The target was a response regulator transcription factor from Actinomycetes, possibly a single domain of the full protein. Its binding site combined helical surfaces with neighbouring loops, and the binder was an antibody Fv.

Target sequence: MGRPRPLPGQRRAEARYTLNCDEPAIGALVSHVSDPHAVPPDPDKAKLFEGLTPRELEVVRLVVEGLDNAEIGRRVFISPFTAKTHVNRAMAKVGARDRAQLVSLAVQAGIRP

Starting antibody: VH: EVQLVESGGGLVQPGGSLRLSCAASGFTLSDSPSSWVRQAPGKGLEWVSVIYIVGIASYADSVKGRFTISRHNSKNTLYLQMNSLRAEDTAVYYCARPLYNSGVWGQGTTVTVSS VL: DIVMTQSPSFLSASVGDRVTITCRASQGDIGEDLAWYQQKPGKAPKLLIYAADELASGVPSRFSGSGSGTEFTLTISSLQPEDFATYYCQQTHDSDARTFGQGTKLEIK

Folding the sequences together gives this model.
């Protein structure tokens, strides 16, 4: 479950996450069908985030929540430096030039606080 | 205040199953990652599993395929489903949220796997 | 998985001594993603240090952490009677694992 090496045969680029919770905070990557007031995720933007690691997705969700790198680090138990590294890697993978664009793309992808 | 309370431990035969629960109060489990950590009698701490904020899970090699971590956000409860139990799984199992100021650990629940 | 190796595994010291415990990562630079815990018999572990050098809330200032990359140190500047316990490091860098060191038991001399 999750992203162990459980899928030696999983060689496709498609991000398939097994979610072990009842209300995920990544609606674009997993259906959030029970929120009729939510803005529908943009599928093209959602695809930008499929290559992120679980830690990078976690960090992006916290960036959308408005946390700075120190606050993120305290939340997920890493240094502010490592938090910054994950934010920068996420931006590179999705093609965001800065943190503001990362937030914009993430929200359009259905990633919520 | 802020608490994690584990339950569900007990005596089970090899090959059996148990489901551990960890009830959180005073905070929302889904706001941070949560982990299971175990400690065999007289031994050190061993990380078992983590569930990320987004619900993706990861496992130690020693338990992959046998254990499943899950989080019920609506119940604010963390679970560990343990299948195909072995003698080496005998330990005190803690749930932990390593977070904000001090981290939060439960008191532990004991699992004994013995014939 | 990143293996964390603590040194020493066992330490005997007197009240008032300065004590150091080291923790080394087997592979890769883990930056500052290292925590230290104290555990007394029959109790859950207690967080002392996170992010290599950040003191956890309520932890006395005689505890300090240092290091980055592959080698880390926990220091107790003047040992107190309540500090006799087992100490663990944990790396939190690896996205798949959060492995612990084997522990250092600190006993009264």
């Amino acid at each position: 479950m999750g992203r162990p090496r459980p899928l030696p045969g999983q060689r496709r680029a498609e991000a398939r996450y097994t979610l072990n919770c009842d209300e995920p905070a990544i609606g674009a990557l997993v259906s959030h069908v029970s929120d009729p007031h939510a803005v529908p995720p943009d599928p093209d933007k959602a695809k930008l985030f499929e290559g992120l690691t679980p830690r990078e997705l976690e960090v992006v969700r916290l960036v959308v929540e408005g946390l700075d790198n120190a606050e993120i680090g305290r939340r997920v138990f890493i240094s502010p430096f490592t938090a910054k590294t994950h934010v920068n890697r996420a931006m590179a993978k999705v093609g965001a030039r800065d943190r503001a664009q990362l937030v914009s793309l993430a929200v359009q992808a259905g990633i919520r606080p | 205040e802020v608490q994690l309370v584990e339950s569900g431990g007990g005596l089970v035969q090899p090959g059996g199953s148990l489901r551990l629960s960890c009830a959180a109060s005073g905070f929302t489990l889904s706001d941070s990652p949560s982990s299971w950590v175990r400690q065999a009698p007289g031994k050190g701490l061993e990380w078992v599993s983590v569930i990320y904020i987004v619900g993706i899970a990861s496992y130690a090699d020693s338990v992959k395929g046998r254990f499943t971590i899950s989080r019920h956000n609506s119940k604010n409860t963390l679970y560990l489903q343990m299948n195909s139990l072995r003698a080496e799984d005998t330990a005190v199992y803690y749930c932990a949220r390593p977070l904000y100021n001090s981290g939060v650990w439960g008191q532990g629940t004991t699992v004994t796997v013995s014939s | 998985d990143i293996v964390m190796t603590q040194s020493p595994s066992f330490l005997s010291a007197s009240v008032g001594d300065r004590v150091t415990i080291t923790c080394r990562a087997s592979q890769g630079d883990i930056g500052e993603d290292l925590a230290w815990y104290q555990q007394k018999p029959g109790k859950a572990p207690k967080l002392l240090i996170y992010a290599a050098d950040e003191l956890a809330s309520g932890v006395p200032s005689r505890f300090s952490g240092s290091g980055s990359g592959t080698e880390f140190t926990l220091t107790i500047s003047s040992l107190q009677p309540e500090d006799f316990a087992t100490y663990y490091c944990q790396q939190t860098h690896d996205s798949d694992a959060r492995t612990f060191g084997q522990g250092t038991k600190l006993e009264i001399k």

All structures and outcomes here were predictions, with no measured affinities behind them. Antibody residues carry HC or LC for the heavy or light chain and are numbered sequentially along each; residues without a prefix belong to the target.

In the starting model, both chains enclosed Phe77. The second HC binding loop lay against Pro54, Glu58 and Leu62 and, with the adjoining framework, held the target loop around Asn20. This design was the first reference. Each mutant was made from the current reference and replaced it only by outperforming it.

The first mutant put tryptophan in place of HC Ile51 and lysine in place of HC Gly55, for a large predicted loss. HC Ile51 had rested against Asn20, while HC Gly55 shared a backbone hydrogen bond with it. The mutant could not be placed reliably on the target. Added bulk may have disrupted this close approach of backbones, though either swap could have been responsible.

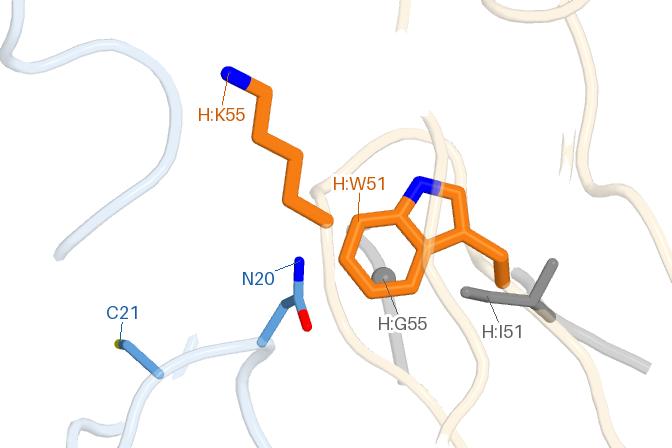
Tryptophan in place of HC Ile51 and lysine in place of HC Gly55 near Asn20 and Cys21, with old side chains gray, new ones orange and target residues blue. Only one of the repeated predictions is pictured each time, with dashes for its possible hydrogen bonds; the text goes by what most predictions agree on, which may be fewer bonds.

Tyrosine in place of HC Val54, with methionine in place of both LC Ala35 and LC Thr92, came out far behind in the prediction. HC Val54 had touched Ile26. Both LC residues had flanked Phe77, and the threonine had also hydrogen-bonded to its backbone. No dependable complex emerged, but two long methionines plausibly crowded the space for the ring.

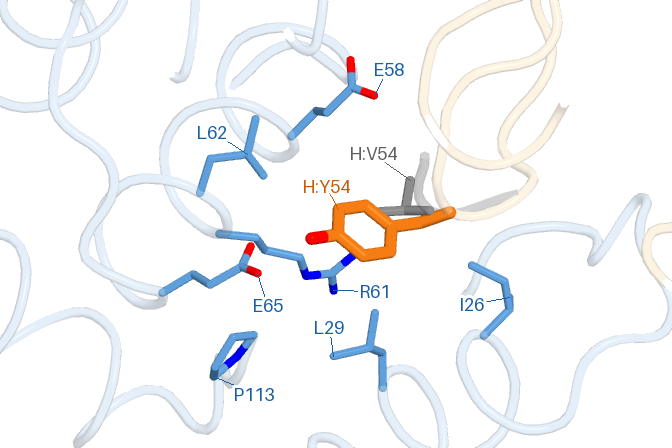
Tyrosine in place of HC Val54, with Ile26, Glu58, Arg61 and Leu62.

Threonine in place of HC Ile56, phenylalanine in place of HC Tyr59 and tyrosine in place of LC Asp33 were predicted to weaken binding greatly. HC Ile56 had lain against Tyr17 and Pro54, HC Tyr59 had hydrogen-bonded to Asn20, and LC Asp33 had bonded to Thr82 and the Ser79 backbone. With several attachments altered and the new pose uncertain, the cause could not be narrowed down.

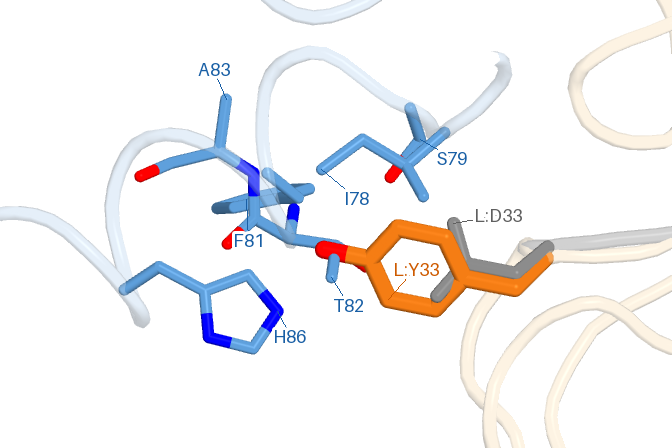
Tyrosine in place of LC Asp33, laid onto the reference pose near Ile78, Ser79 and Thr82.

A large predicted loss followed from proline in place of HC Ile51, phenylalanine in place of HC Tyr59 and methionine in place of LC Glu32. Both HC residues had contacted Asn20, whereas LC Glu32 only grazed Ser79 and Phe81. Phenylalanine lacks tyrosine's hydrogen-bonding hydroxyl, and proline can distort a strand. The hold on Asn20 may therefore have suffered, although there was no trustworthy structure to confirm it.

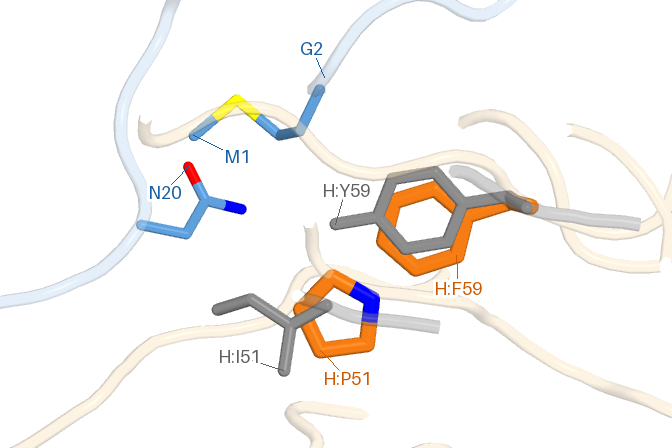
Proline in place of HC Ile51 and phenylalanine in place of HC Tyr59, overlaid on the reference pose with Met1, Gly2 and Asn20.

Isoleucine in place of HC Ala57, together with leucine in place of HC Pro98, was expected to hurt badly. The alanine had only brushed Asn20, but the proline had formed part of the enclosure around Phe77. The new contacts remained unresolved. Leucine might have loosened a loop shaped by proline, or the branched isoleucine might have lacked room.

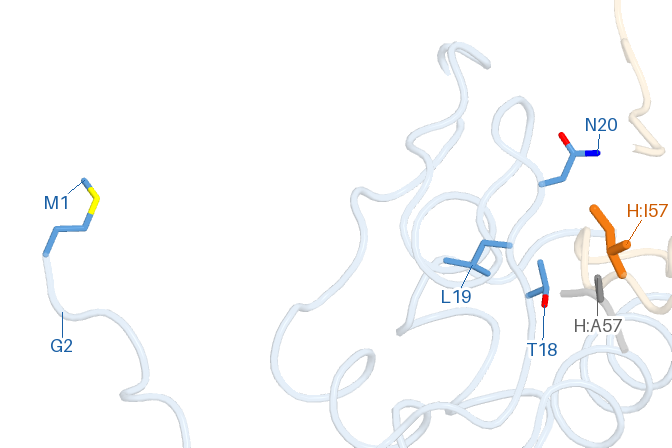
Isoleucine in place of HC Ala57 beside Thr18, Leu19 and Asn20.

With tryptophan in place of HC Tyr100 and aspartate in place of LC Tyr50, the mutant fell far behind in the prediction. HC Tyr100 had leaned on Arg74 and Arg75, hydrogen-bonding to the latter, and LC Tyr50 had met Phe77. No convincing pose was found. A carboxylate is a poor partner for a phenyl ring, and tryptophan may not have reproduced the tyrosine's bond.

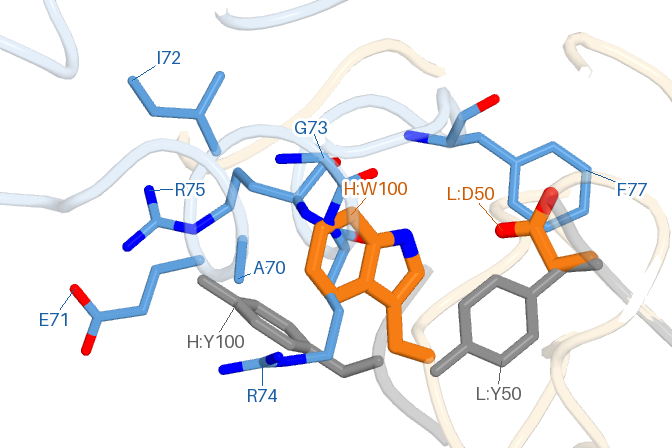
Tryptophan in place of HC Tyr100 and aspartate in place of LC Tyr50, superimposed on the reference pose with Arg74, Arg75 and Phe77.

Isoleucine in place of HC Val54, glutamine in place of HC Leu99 and tyrosine in place of HC Gly103 gave a predicted gain. The isoleucine kept the Ile26 contact and also reached Leu57 and Arg61. The tyrosine settled against Phe77, where glycine had made no lasting contact, while the glutamine gave up leucine's faint touch on Arg74 and Phe77. Added packing probably explained the gain, though no swap was tested alone. This mutant became the reference.

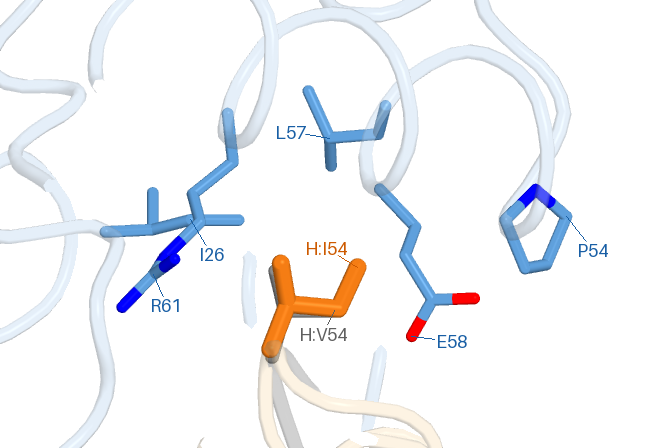
Isoleucine in place of HC Val54 among Ile26, Leu57, Glu58 and Arg61.

Methionine in place of HC Ser34 and leucine in place of HC Tyr52 were predicted to weaken binding. Neither residue at HC position 34 engaged the target steadily. The pose shifted, and the leucine met Arg55 where tyrosine had covered Pro54 and Glu58. Contacts appeared elsewhere with Phe77, Phe81 and Arg55, but the first HC loop lost its hydrogen bonds to Arg75 and its packing against Val76, apparently a poor trade.

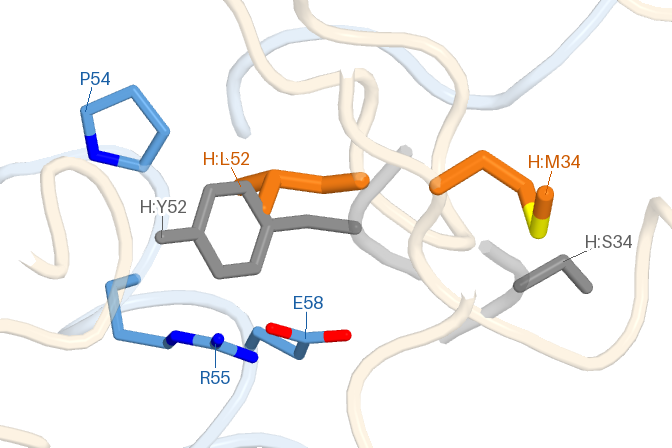
Leucine in place of HC Tyr52 and methionine in place of HC Ser34, with Pro54, Arg55 and Glu58.

Serine in place of LC Asp33 and arginine in place of LC Tyr50 brought a steep predicted loss. In the reference, the aspartate had fitted against Ile78 and Thr82, hydrogen-bonding to the latter, and the tyrosine had touched Arg74 and Phe77. The mutant's placement was uncertain. Serine may have been too short for the bond, and arginine may have been repelled by Arg74.

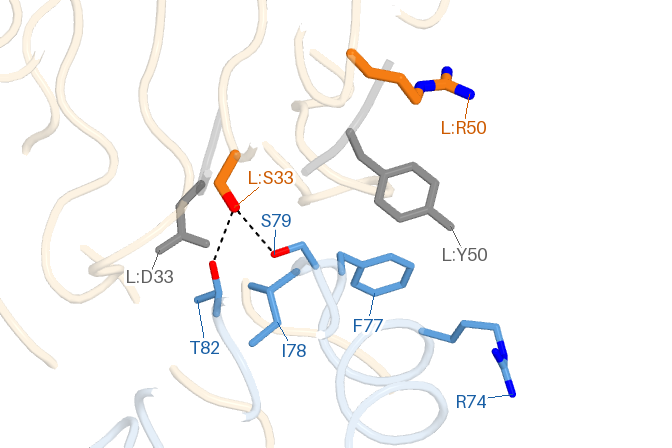
Serine in place of LC Asp33 and arginine in place of LC Tyr50 near Arg74, Phe77, Ile78 and Thr82.

Histidine in place of both HC Tyr59 and LC Asp33 was expected to hurt severely. The original side chains had hydrogen-bonded to Asn20 and Thr82, respectively, and the mutant yielded no reliable arrangement. Histidine can form hydrogen bonds too, but its reach and geometry perhaps failed to suit one or both sites.

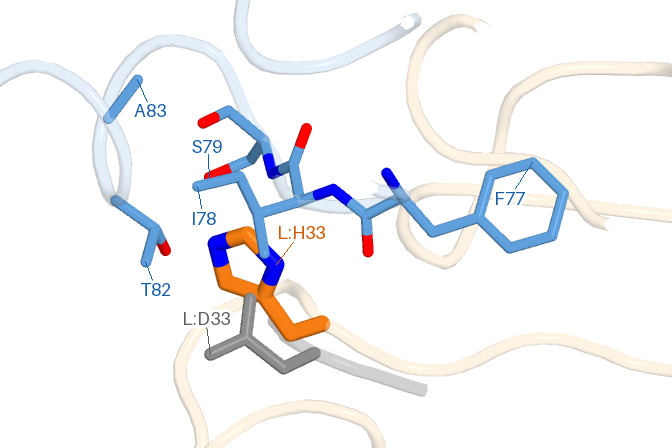
Histidine in place of LC Asp33, laid onto the reference pose beside Ile78, Ser79 and Thr82.

The mutant with isoleucine in place of HC Tyr103 and glutamine in place of LC Asp33 came out behind in the prediction. Isoleucine still touched Phe77. Glutamine stayed against Thr82 but lost the hydrogen bond and the Ile78 contact. Elsewhere, LC Thr92 released the Phe77 backbone and HC Ile53 left Arg61. The missing hydrogen bonds offered a likely explanation, although the smaller side chain on Phe77 could also have mattered.

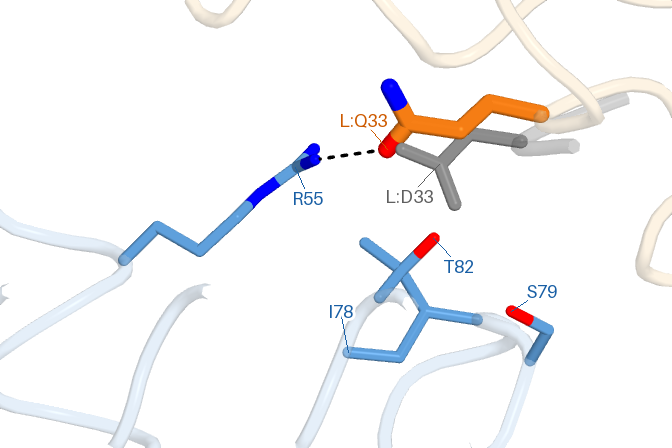
Glutamine in place of LC Asp33, with Arg55, Ile78, Ser79 and Thr82.

Aspartate in place of HC Asn101, on its own, was predicted to strengthen binding. Both residues only skimmed Arg74. Farther away, LC Arg98 gained a hydrogen bond to the Val76 backbone, and HC Ile53 lost contact with Arg61. Since the swap added negative charge with little change in shape, attraction to Arg74 was a reasonable inference, even without close contact in this model. The swap was carried into the new reference.

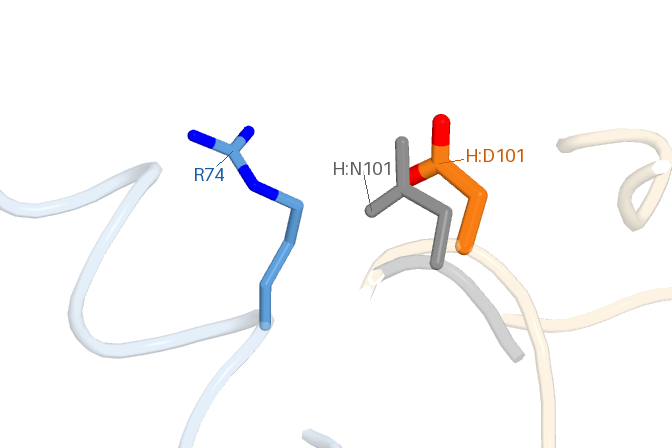
Aspartate in place of HC Asn101 near Arg74.

Glycine in place of HC Asp31 and leucine in place of HC Tyr52 were together expected to help, and the mutant became the reference. Glycine kept the hydrogen bond to Arg75, which needed only its backbone, and leucine took over tyrosine's packing against Pro54 and Glu58. These unchanged contacts did not explain the gain. The same leucine had accompanied a loss earlier, so that result may have reflected the methionine at HC position 34 or the different background.

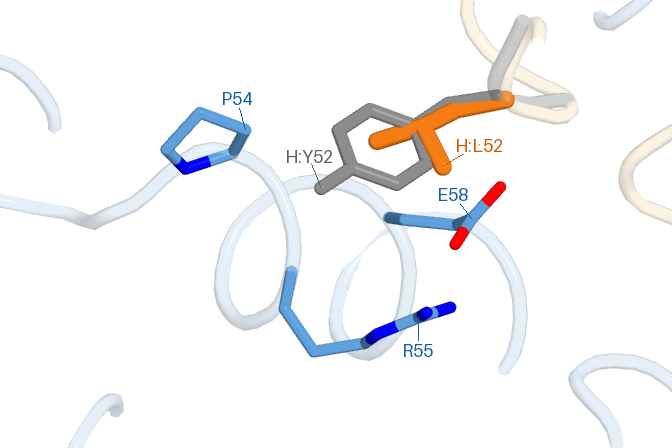
Leucine in place of HC Tyr52 beside Pro54, Arg55 and Glu58.

Glycine in place of both HC Pro33 and HC Tyr103, with tyrosine in place of LC Arg98, produced a large predicted loss. The glycines gave up packing against Val76 and Phe77, respectively. The new tyrosine hydrogen-bonded to Arg55, whereas the arginine had bonded to the Val76 backbone. HC Ser32 also lost its bond to the Arg75 backbone. HC Tyr100 gained contact with Arg74, seemingly too little to offset the thinner packing nearby.

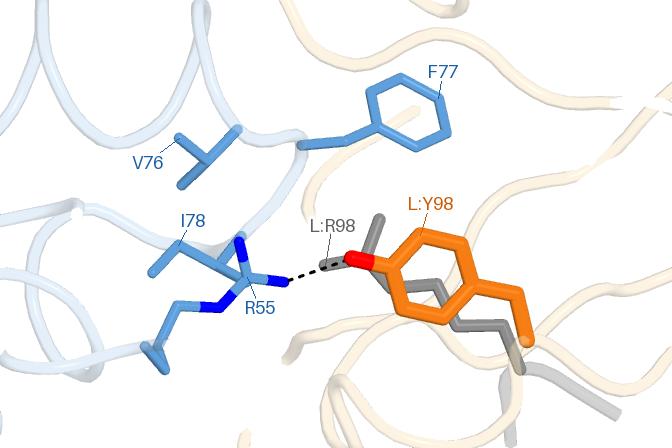
Tyrosine in place of LC Arg98, with Arg55, Val76, Phe77 and Ile78.

Aspartate in place of LC Ser95 left predicted binding essentially unchanged, and the reference stood. Serine had rested against Arg55, while aspartate made only glancing contact with Thr53, Arg55 and His86. Any charge attraction may have been cancelled by the looser fit.

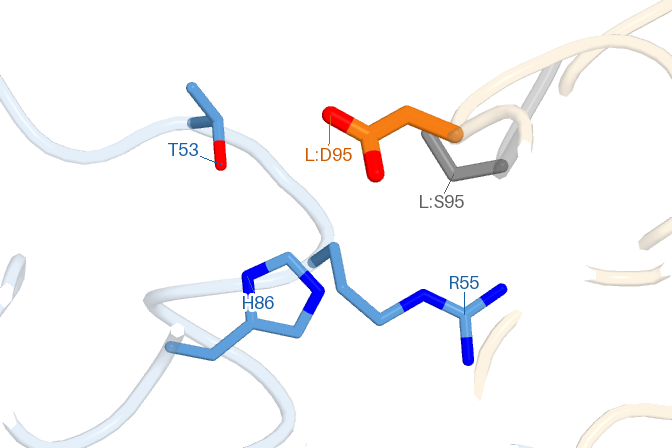
Aspartate in place of LC Ser95 near Thr53, Arg55 and His86.

The best design overall carried HC Gly31, HC Leu52, HC Ile54, HC Gln99, HC Asp101 and HC Tyr103, with the LC unchanged. It came out far ahead of the start in the prediction. Its interface was modelled with confidence, and in that structure HC Asp101 formed a salt bridge with Arg74.

Final antibody: VH: EVQLVESGGGLVQPGGSLRLSCAASGFTLSGSPSSWVRQAPGKGLEWVSVILIIGIASYADSVKGRFTISRHNSKNTLYLQMNSLRAEDTAVYYCARPQYDSYVWGQGTTVTVSS VL: DIVMTQSPSFLSASVGDRVTITCRASQGDIGEDLAWYQQKPGKAPKLLIYAADELASGVPSRFSGSGSGTEFTLTISSLQPEDFATYYCQQTHDSDARTFGQGTKLEIK

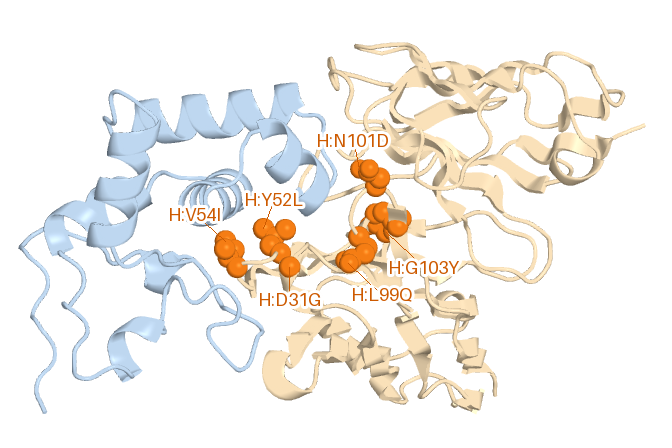
The whole final complex, with the target pale blue, the antibody pale orange and side chains that differ from the start as orange spheres.

Taken together, the predictions favored a close, largely nonpolar enclosure for Phe77, with aromatic rings at HC Tyr103 and LC Tyr50, aliphatic support from LC Leu47, and compact residues at HC Pro98, LC Ala35 and LC Thr92. Beside it, they favored HC Pro33 against Val76, an acid at HC position 101 facing Arg74, and the short carboxylate of LC Asp33 at Ser79 and Thr82. The helix from Pro54 to Leu62 suited aliphatic side chains at HC positions 52, 53, 54 and 56. Asn20 was held by the hydroxyl of HC Tyr59 and by backbone bonds from HC Gly55 and the HC framework, which also engaged Asp22.

The changes to avoid appeared to be adding bulk beside Asn20, crowding or stripping the enclosure around Phe77, placing a charge at LC position 50, and replacing LC Asp33 or HC Tyr59. All of those cautions came from combined swaps, so they applied more firmly to the patches than to any single residue.